Student: The target is a UBC core domain-containing protein from Magnoliopsida.

Target sequence: MTLGSSGSSVVVPRNFRLLEELEKGEKGIGDGTVSYGMDDGDDIYMRSWTGTIIGPYNTVHEGRIYQLKLFCDKDYPEKPPSVRFHSRINMTCVNHETGVVESKKFGLLANWQRRFTMEDILTQLKKEMAASHNRKLVQPPEGTHY

Starting minibinder: SRKLRILRGKIEFLDGILAELKPIIDAYEAAGEDQEALHWHQRLYATADRQHKKAQAAYDRVDAIEKATGVSN

Predicted complex (target, then binder):
């Protein structure tokens, strides 16, 4: 669904956008292989989120459950959230020491637009796991964390 | 208690969102032109309402526990 026509030229406020994302995450996304939720249900600033990606079939990531942290600062959605893996992963766009998804190496963050969502980020990261340059990379032991 | 104050803050925050949405929804209903925008704001209102009910239920539960046990958090 597009929000571009709502309120004509009025930009949707941050809190409205995040409340919509909260509902979407609670309802469930597609086949359930990506999901996210707010860490503190009582945080009225809706800043800290946890995402989950199930490693795609026919990759070295298959069968692994990846936990990620997304942080929507006060300037979200004008600027992207900060994104980092908590579960260790070897992927070209992920810093091996910190788990941070490096914006210059991940197109959605590098070319961020306010219409992009946390769902878009998680969905694209899952697609990147299956990309030819990532699908066969030697992975750290399953269940290890940064 | 700190738990009740936090939950009261959340309830007040959600009350504010509902109050902000009401005139926006009324304006779209009165204009009758942009049904997609109307429905989007109505869905958001429903979401805020659900969150408000959850926060109120949590408040009531904590309040009842504190009254029944004499323990404040």
């Amino acid at each position: 669904m597009t929000l571009g026509s709502s309120g004509s030229s009025v930009v949707v406020p941050r809190n409205f956008r995040l409340l919509e994302e909260l509902e979407k995450g609670e309802k469930g996304i597609g086949d359930g292989t990506v999901s996210y939720g707010m860490d503190d249900g009582d945080d009225i600033y809706m800043r800290s989120w946890t995402g989950t990606i199930i490693g795609p079939y026919n990759t070295v990531h298959e069968g692994r459950i990846y936990q990620l942290k997304l942080f929507c600062d006060k300037d979200y959605p004008e600027k992207p959230p900060s994104v980092r893996f908590h579960s260790r992963i070897n992927m070209t766009c992920v810093n091996h020491e910190t788990g941070v998804v490096e914006s210059k190496k991940f197109g959605l963050l590098a070319n961020w637009q306010r219409r992009f969502t946390m769902e878009d980020i998680l969905t694209q990261l899952k697609k990147e796991m299956a990309a030819s340059h990532n699908r066969k990379l030697v992975q750290p032991p399953e269940g290890t964390h940064y | 208690s700190r738990k009740l104050r936090i939950l009261r803050g959340k309830i007040e925050f959600l009350d504010g969102i509902l109050a902000e949405l009401k005139p926006i929804i009324d304006a779209y209903e009165a204009a009758g032109e942009d049904q997609e925008a109307l429905h989007w704001h109505q869905r958001l209102y429903a979401t805020a309402d659900r969150q408000h009910k959850k926060a109120q239920a949590a408040y009531d539960r904590v309040d009842a526990i504190e009254k029944a046990t004499g323990v404040s958090n």

Tutor: Every structure and binding outcome here is computed, and none is measured by experiment.

Student: With the starting binder as the template, what does Leu21→Phe do? Leu21, in the first helix, rests against the target's Phe16.

Tutor: The design ranks worse, and its position on the target becomes uncertain. Aromatic rings can pair well, but this one may be too bulky or rigid for the space leucine fills.

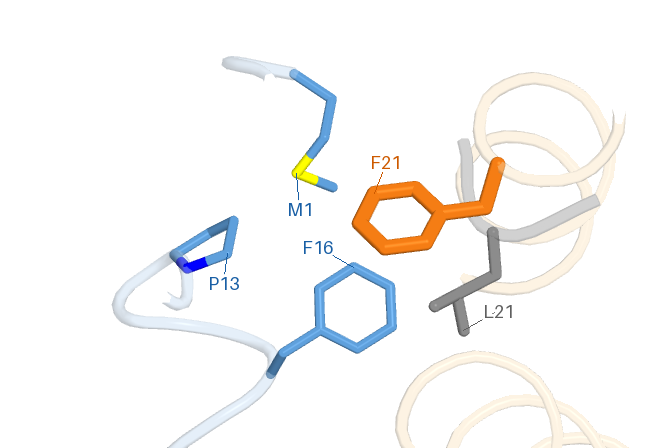
Leu21→Phe near target Met1, Pro13 and Phe16, with the old side chain gray, the new one orange and target residues blue. Dashes in these pictures mark polar contacts in a single prediction; a bond that most other predictions lack is treated as absent in the text.

Student: Lys54, in the binder's second helix, forms a salt bridge with target Glu26. What about Lys54→Ala?

Tutor: That is a predicted loss, with no reliable placement of the binder. Alanine has neither the charge nor the reach for the bridge, which probably explains the drop.

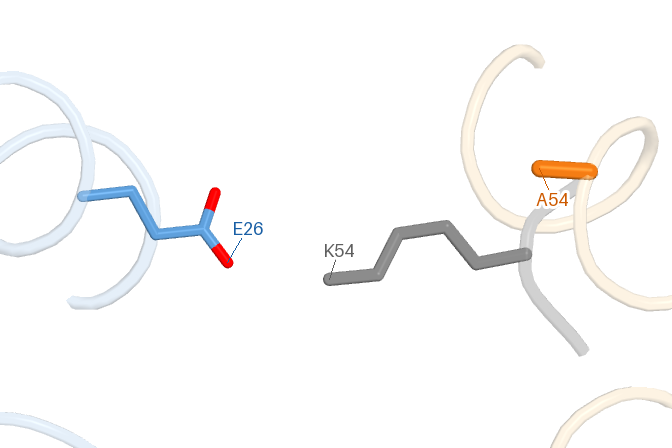
Lys54→Ala beside target Glu26.

Student: Thr47, also in the second helix, touches target Leu19 and Glu23. How does Thr47→Asp fare?

Tutor: It is predicted to be damaging. No dependable complex emerges, but a negative charge would plausibly be unwelcome between a hydrophobic leucine and another acid.

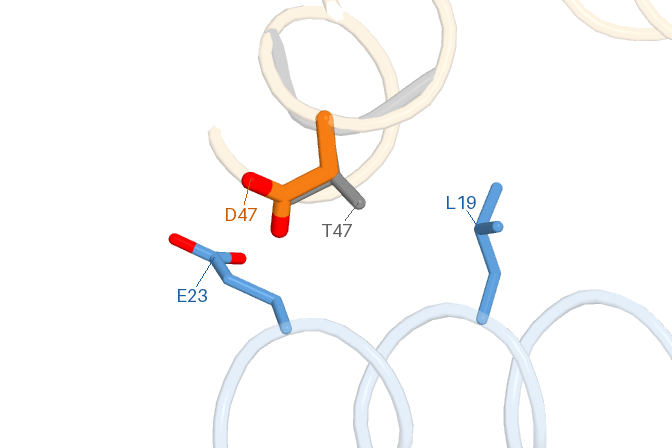
Thr47→Asp laid onto the template's pose, with target Leu19 and Glu23.

Student: And Thr47→Tyr, against those same target residues?

Tutor: It ranks lower than the template, and the binding arrangement is unresolved. Tyrosine avoids the charge, but its large ring may not fit where threonine meets the target's helix.

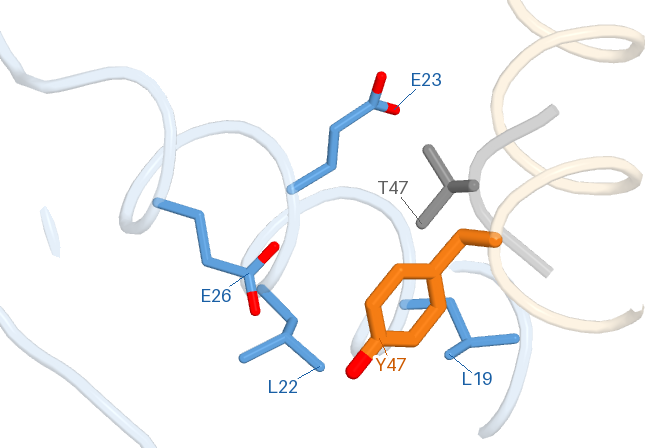
Thr47→Tyr among target Leu19, Leu22, Glu23 and Glu26.

Student: His41, in the binder's second helix, has no consistent contact with the target. What happens with His41→Pro?

Tutor: The design ranks worse and cannot be placed with confidence. Proline lacks the backbone NH needed for helical hydrogen bonding, so it likely distorts the helix that carries the neighboring interface residues.

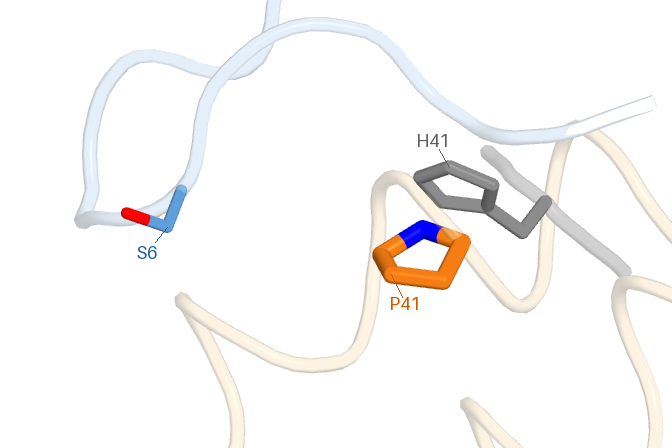
His41→Pro near target Ser6.

Student: What does Thr47→Gln do to the spot beside target Leu19 and Glu23?

Tutor: It brings a predicted loss, leaving the new contacts uncertain. Glutamine is neutral and polar like threonine, but its longer, flexible chain may fit less snugly against the leucine.

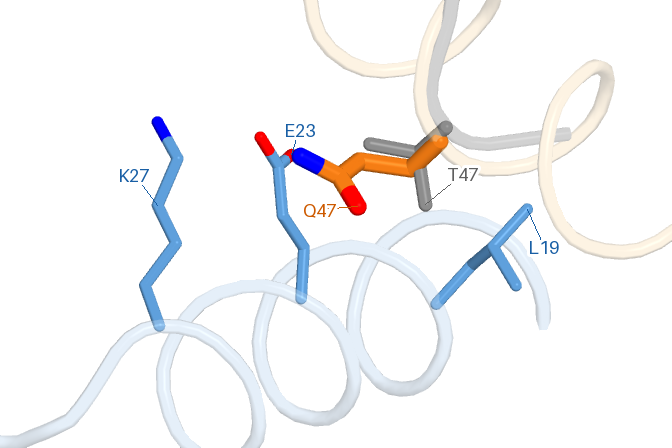
Thr47→Gln laid onto the template's pose, with target Leu19, Glu23 and Lys27.

Student: Trp40, in the binder's second helix, lies against target Leu3, Val12, Phe16 and Glu20, and hydrogen-bonds to that glutamate. How about Trp40→Phe?

Tutor: This substitution is predicted to be damaging, and no clear binding mode remains. Phenylalanine is still aromatic but has no side-chain hydrogen-bond donor, so losing the polar link to target Glu20 is a possible cause.

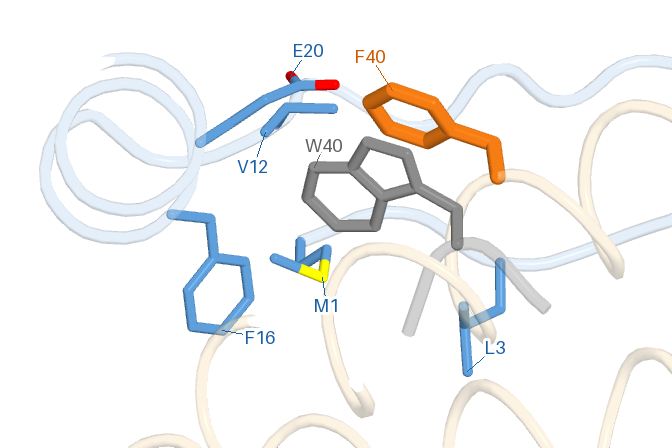
Trp40→Phe among target Met1, Leu3, Val12, Phe16 and Glu20.

Student: Ile24, in the binder's first helix, only grazes target Phe16. What comes of Ile24→Val?

Tutor: It ranks lower, with the binder's placement in doubt. Valine is one carbon shorter and may fall short of the ring, although so light a contact hardly explains the result.

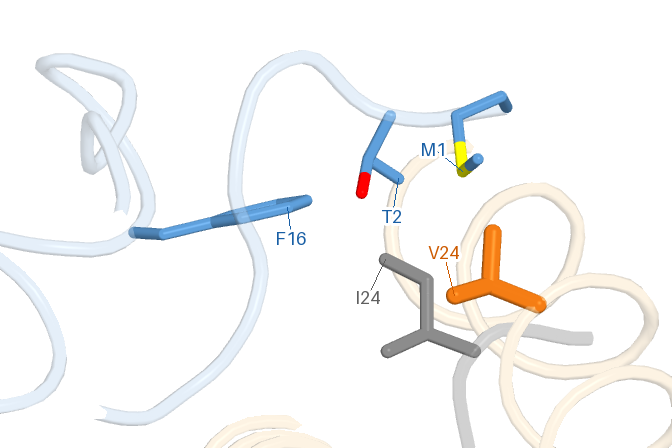
Ile24→Val near target Met1, Thr2 and Phe16.

Student: What if the threonine touching target Leu19 and Glu23 undergoes Thr47→Ile?

Tutor: The result is a predicted loss without a trustworthy pose. Isoleucine keeps the branched shape and should suit leucine, but it adds bulk and removes the hydroxyl beside the glutamate. A small, mildly polar side chain seems to fit this mixed surface better.

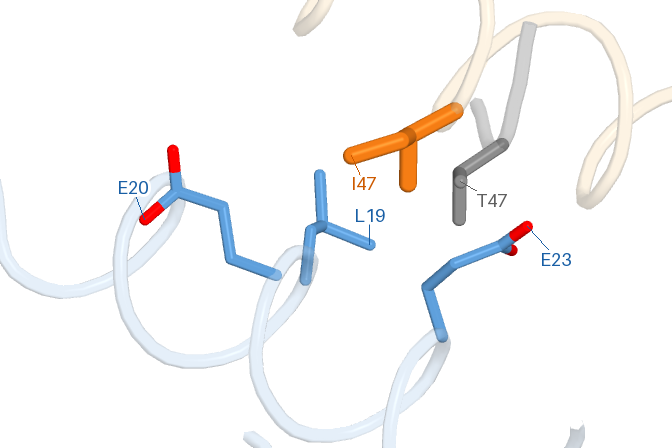
Thr47→Ile beside target Leu19, Glu20 and Glu23.

Student: Lys10, in the binder's first helix, meets a target loop. It hydrogen-bonds to the Gly41 backbone, forms a salt bridge with Asp42 and leans on Ile44. What about Lys10→Tyr?

Tutor: The design ranks worse, and the complex is poorly defined. Tyrosine could offer hydrophobic surface to Ile44, but it lacks the flexible, positively charged tip that presumably suits this acidic loop.

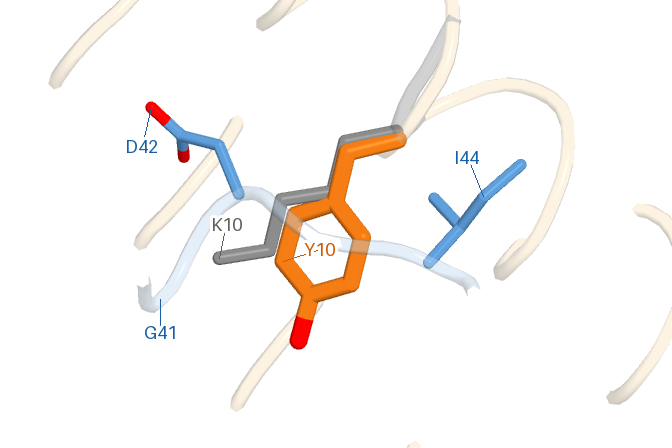
Lys10→Tyr laid onto the template's pose, with target Gly41, Asp42 and Ile44.

Student: How does Trp40→Arg fare? It replaces the ring that touches target Leu3, Val12 and Phe16 and hydrogen-bonds to target Glu20.

Tutor: It gives a large predicted gain, and this design becomes the template. Arg40 forms a salt bridge with target Glu20, hydrogen-bonds to the backbone of target Val10, and sits against target Ser6 and Val12. The contacts with Leu3 and Phe16 disappear. Together with the phenylalanine result, this suggests that polar bonding matters more here than aromatic surface, with arginine adding a complementary charge.

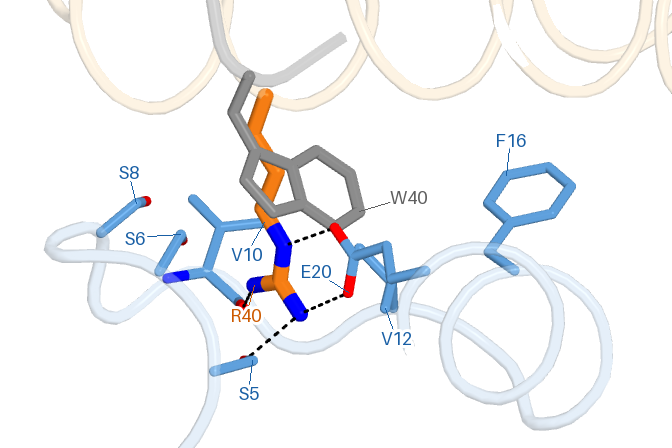
Trp40→Arg among target Ser5, Ser6, Ser8, Val10, Val12, Phe16 and Glu20.

Student: On the Arg40 template, what does Tyr59→Trp do? Tyr59 is in the second helix and makes no regular contact with the target.

Tutor: It ranks far lower, and the binder has no settled position. The contacts do not explain this. The larger ring might disturb the binder's own fold, but that is a guess.

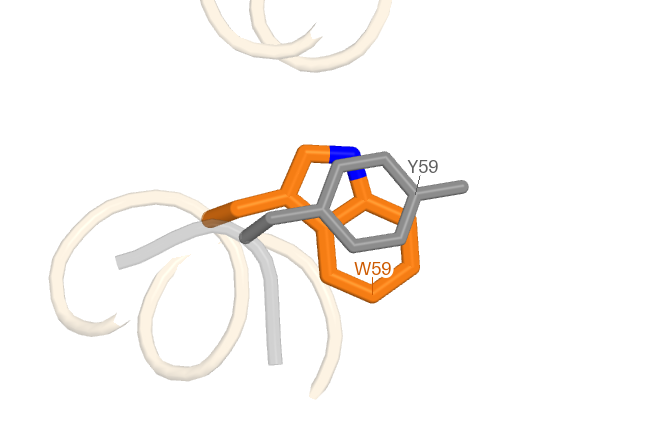
Tyr59→Trp, with no target residue close enough to be drawn.

Student: Thr47 still touches target Leu19 and Glu23. What is the outcome of Thr47→Tyr with Arg40 present?

Tutor: A large predicted loss, again without a credible pose. Tyrosine ranks below threonine on both templates, which supports the idea that this position has little room for a ring.

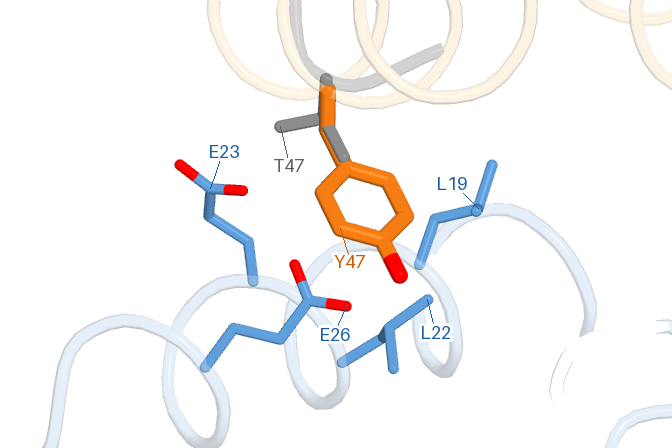
Thr47→Tyr laid onto the template's pose, with target Leu19, Leu22, Glu23 and Glu26.

Student: And Arg40→Gln? The arginine bridges to target Glu20, bonds to the target's Val10 backbone and touches its Ser6 and Val12.

Tutor: That is predicted to be severely damaging, and the docking becomes unreliable. Glutamine can donate hydrogen bonds but is shorter and uncharged. Polarity alone appears insufficient, and arginine's advantage probably comes from its reach and charge.

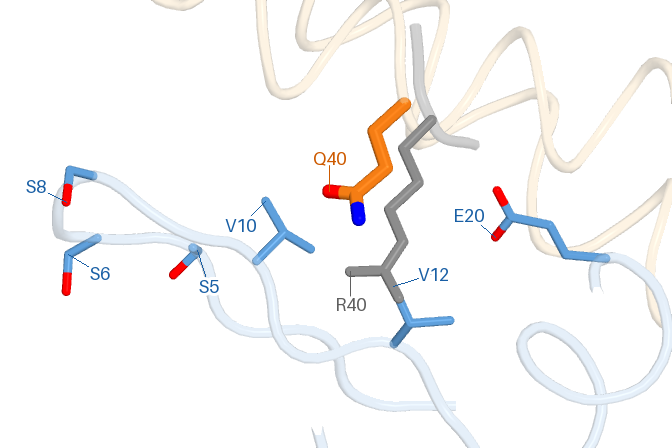
Arg40→Gln among target Ser5, Ser6, Ser8, Val10, Val12 and Glu20.

Student: The binder's own Glu20, in its first helix, lies against target Phe16. What about Glu20→Asp?

Tutor: It ranks far worse, with no convincing complex. The charge is unchanged, so the missing methylene may matter: aspartate offers the ring less nonpolar surface. It is also less favorable in a helix.

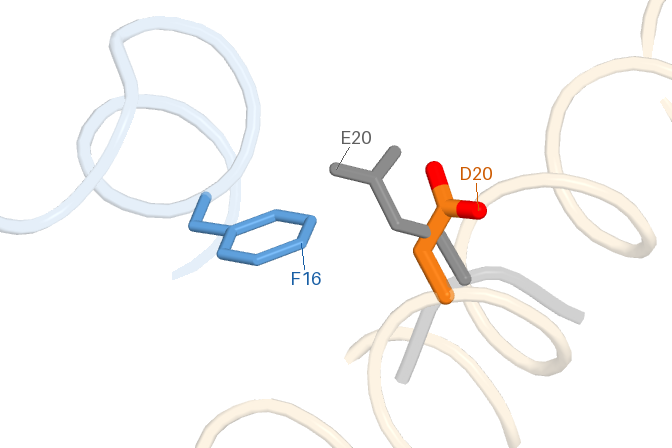
Binder Glu20→Asp beside target Phe16.

Student: Ile6, early in the binder's first helix, rests on target Asp42. How does Ile6→Val turn out?

Tutor: The predicted loss is large, and the new contacts cannot be assigned reliably. The shorter side chain might loosen the fit against the loop, though the contacts offer little reason for a drop this size.

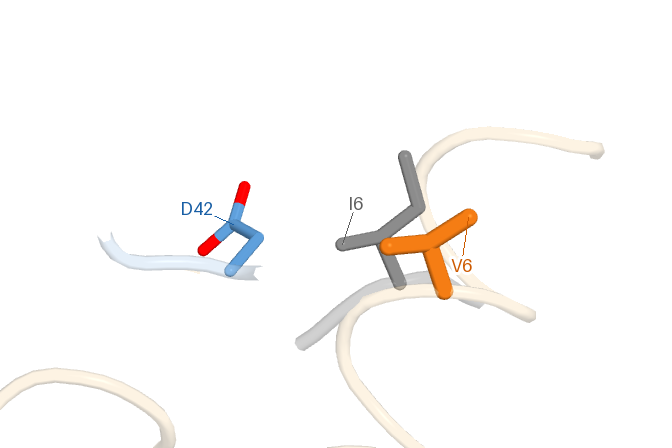
Ile6→Val beside target Asp42.

Student: Ala37, in the binder's second helix, touches target Val10. What happens with Ala37→Ile?

Tutor: The design ranks much lower. Ile37 still touches Val10, and binder Thr47 even gains a hydrogen bond to target Glu23, so the contacts do not account for the loss. Isoleucine's lower helix preference or extra bulk may contribute. A new hydrogen bond does not guarantee a better ranking.

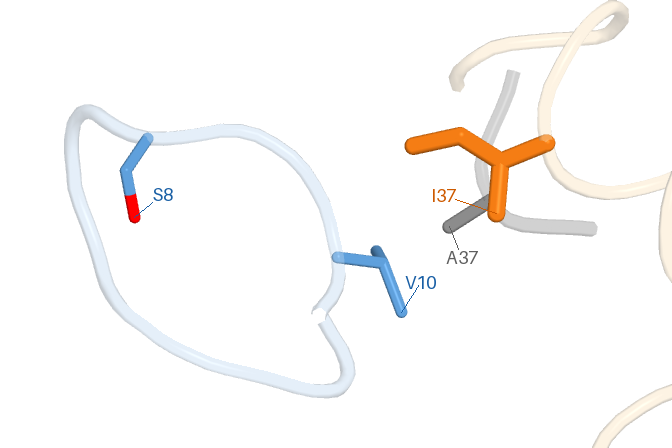
Ala37→Ile near target Ser8 and Val10.

Student: Leu14, in the binder's first helix, has no lasting contact with the target. What does Leu14→Phe do?

Tutor: It is predicted to be strongly advantageous, and the design becomes the template, keeping Arg40. Phe14 reaches target Met46, and the binder shifts. Its Arg2 gains a salt bridge with target Asp42, its Lys10 switches its bridge from target Asp42 to Asp40, and its Phe13 picks up target Tyr45. Binder Ile17 loses touch with target Leu19.

Methionine's flexible, sulfur-containing side chain is a good partner for an aromatic ring. The gain likely reflects both that contact and the rearranged interface.

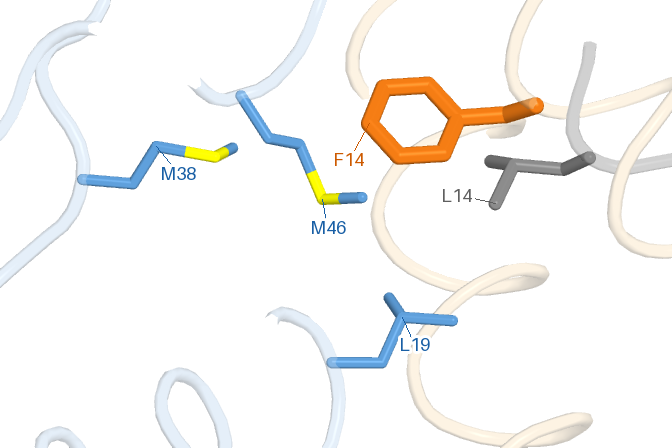
Leu14→Phe near target Leu19, Met38 and Met46.

Student: In the template with Phe14 and Arg40, Ala48 of the second helix sits against target Leu19. What about Ala48→Leu?

Tutor: It ranks far worse, and the binder's placement is no longer dependable. Alanine already reaches Leu19, so a larger side chain probably crowds the contact instead of filling a gap.

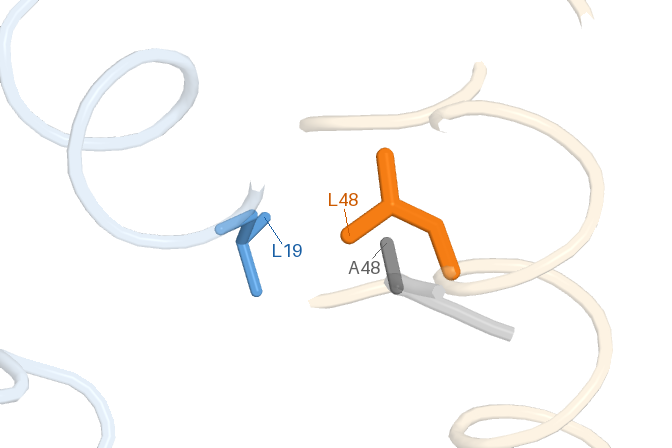
Ala48→Leu beside target Leu19.

Student: Which design is best overall?

Tutor: The one carrying Leu14→Phe + Trp40→Arg. It ranks far higher than the start, and its interface is predicted with confidence.

Its sequence is: SRKLRILRGKIEFFDGILAELKPIIDAYEAAGEDQEALHRHQRLYATADRQHKKAQAAYDRVDAIEKATGVSN

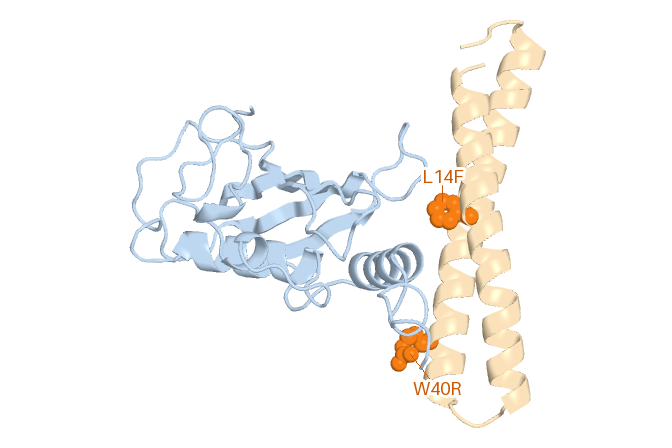
The whole final complex, with the target pale blue, the binder pale orange and the side chains that differ from the start as orange spheres.

Student: What does this target want from a binder?

Tutor: The predictions favor hydrophobic contacts flanked by positive charges. In the final model, the binder's Leu21, Ile24, Leu44 and Glu20 surround target Phe16, while its Leu44, Thr47 and Ala48 cover target Leu19. The binder's aromatic Phe13 and Phe14 meet target Met46, with Phe13 also touching target Asn15, Ile44 and Tyr45.

The target's acids are matched by long, basic side chains. Binder Arg2 pairs with Asp42, Lys10 and Lys54 with Asp40, Arg43 with Glu23, and Arg50 with Glu26. Several of these pairings differ from the start, so the charge pattern may matter more than any exact partner. Arginine is also the favored residue at binder position 40, although the contacts it makes when introduced are not among those of the final model, leaving its role there uncertain.

As for what to avoid, the predictions go against enlarging binder positions 21, 37, 47 and 48, shortening positions 6, 20 and 24, removing the positive charge at 10, 40 or 54, and putting proline in the second helix. Most of those variants lack a reliable pose, so the reasons remain inferences. Added bulk is favored at position 14, where a ring reaches hydrophobic target surface that leucine leaves unused, while the close fit at Leu19 favors keeping Thr47 and Ala48 small.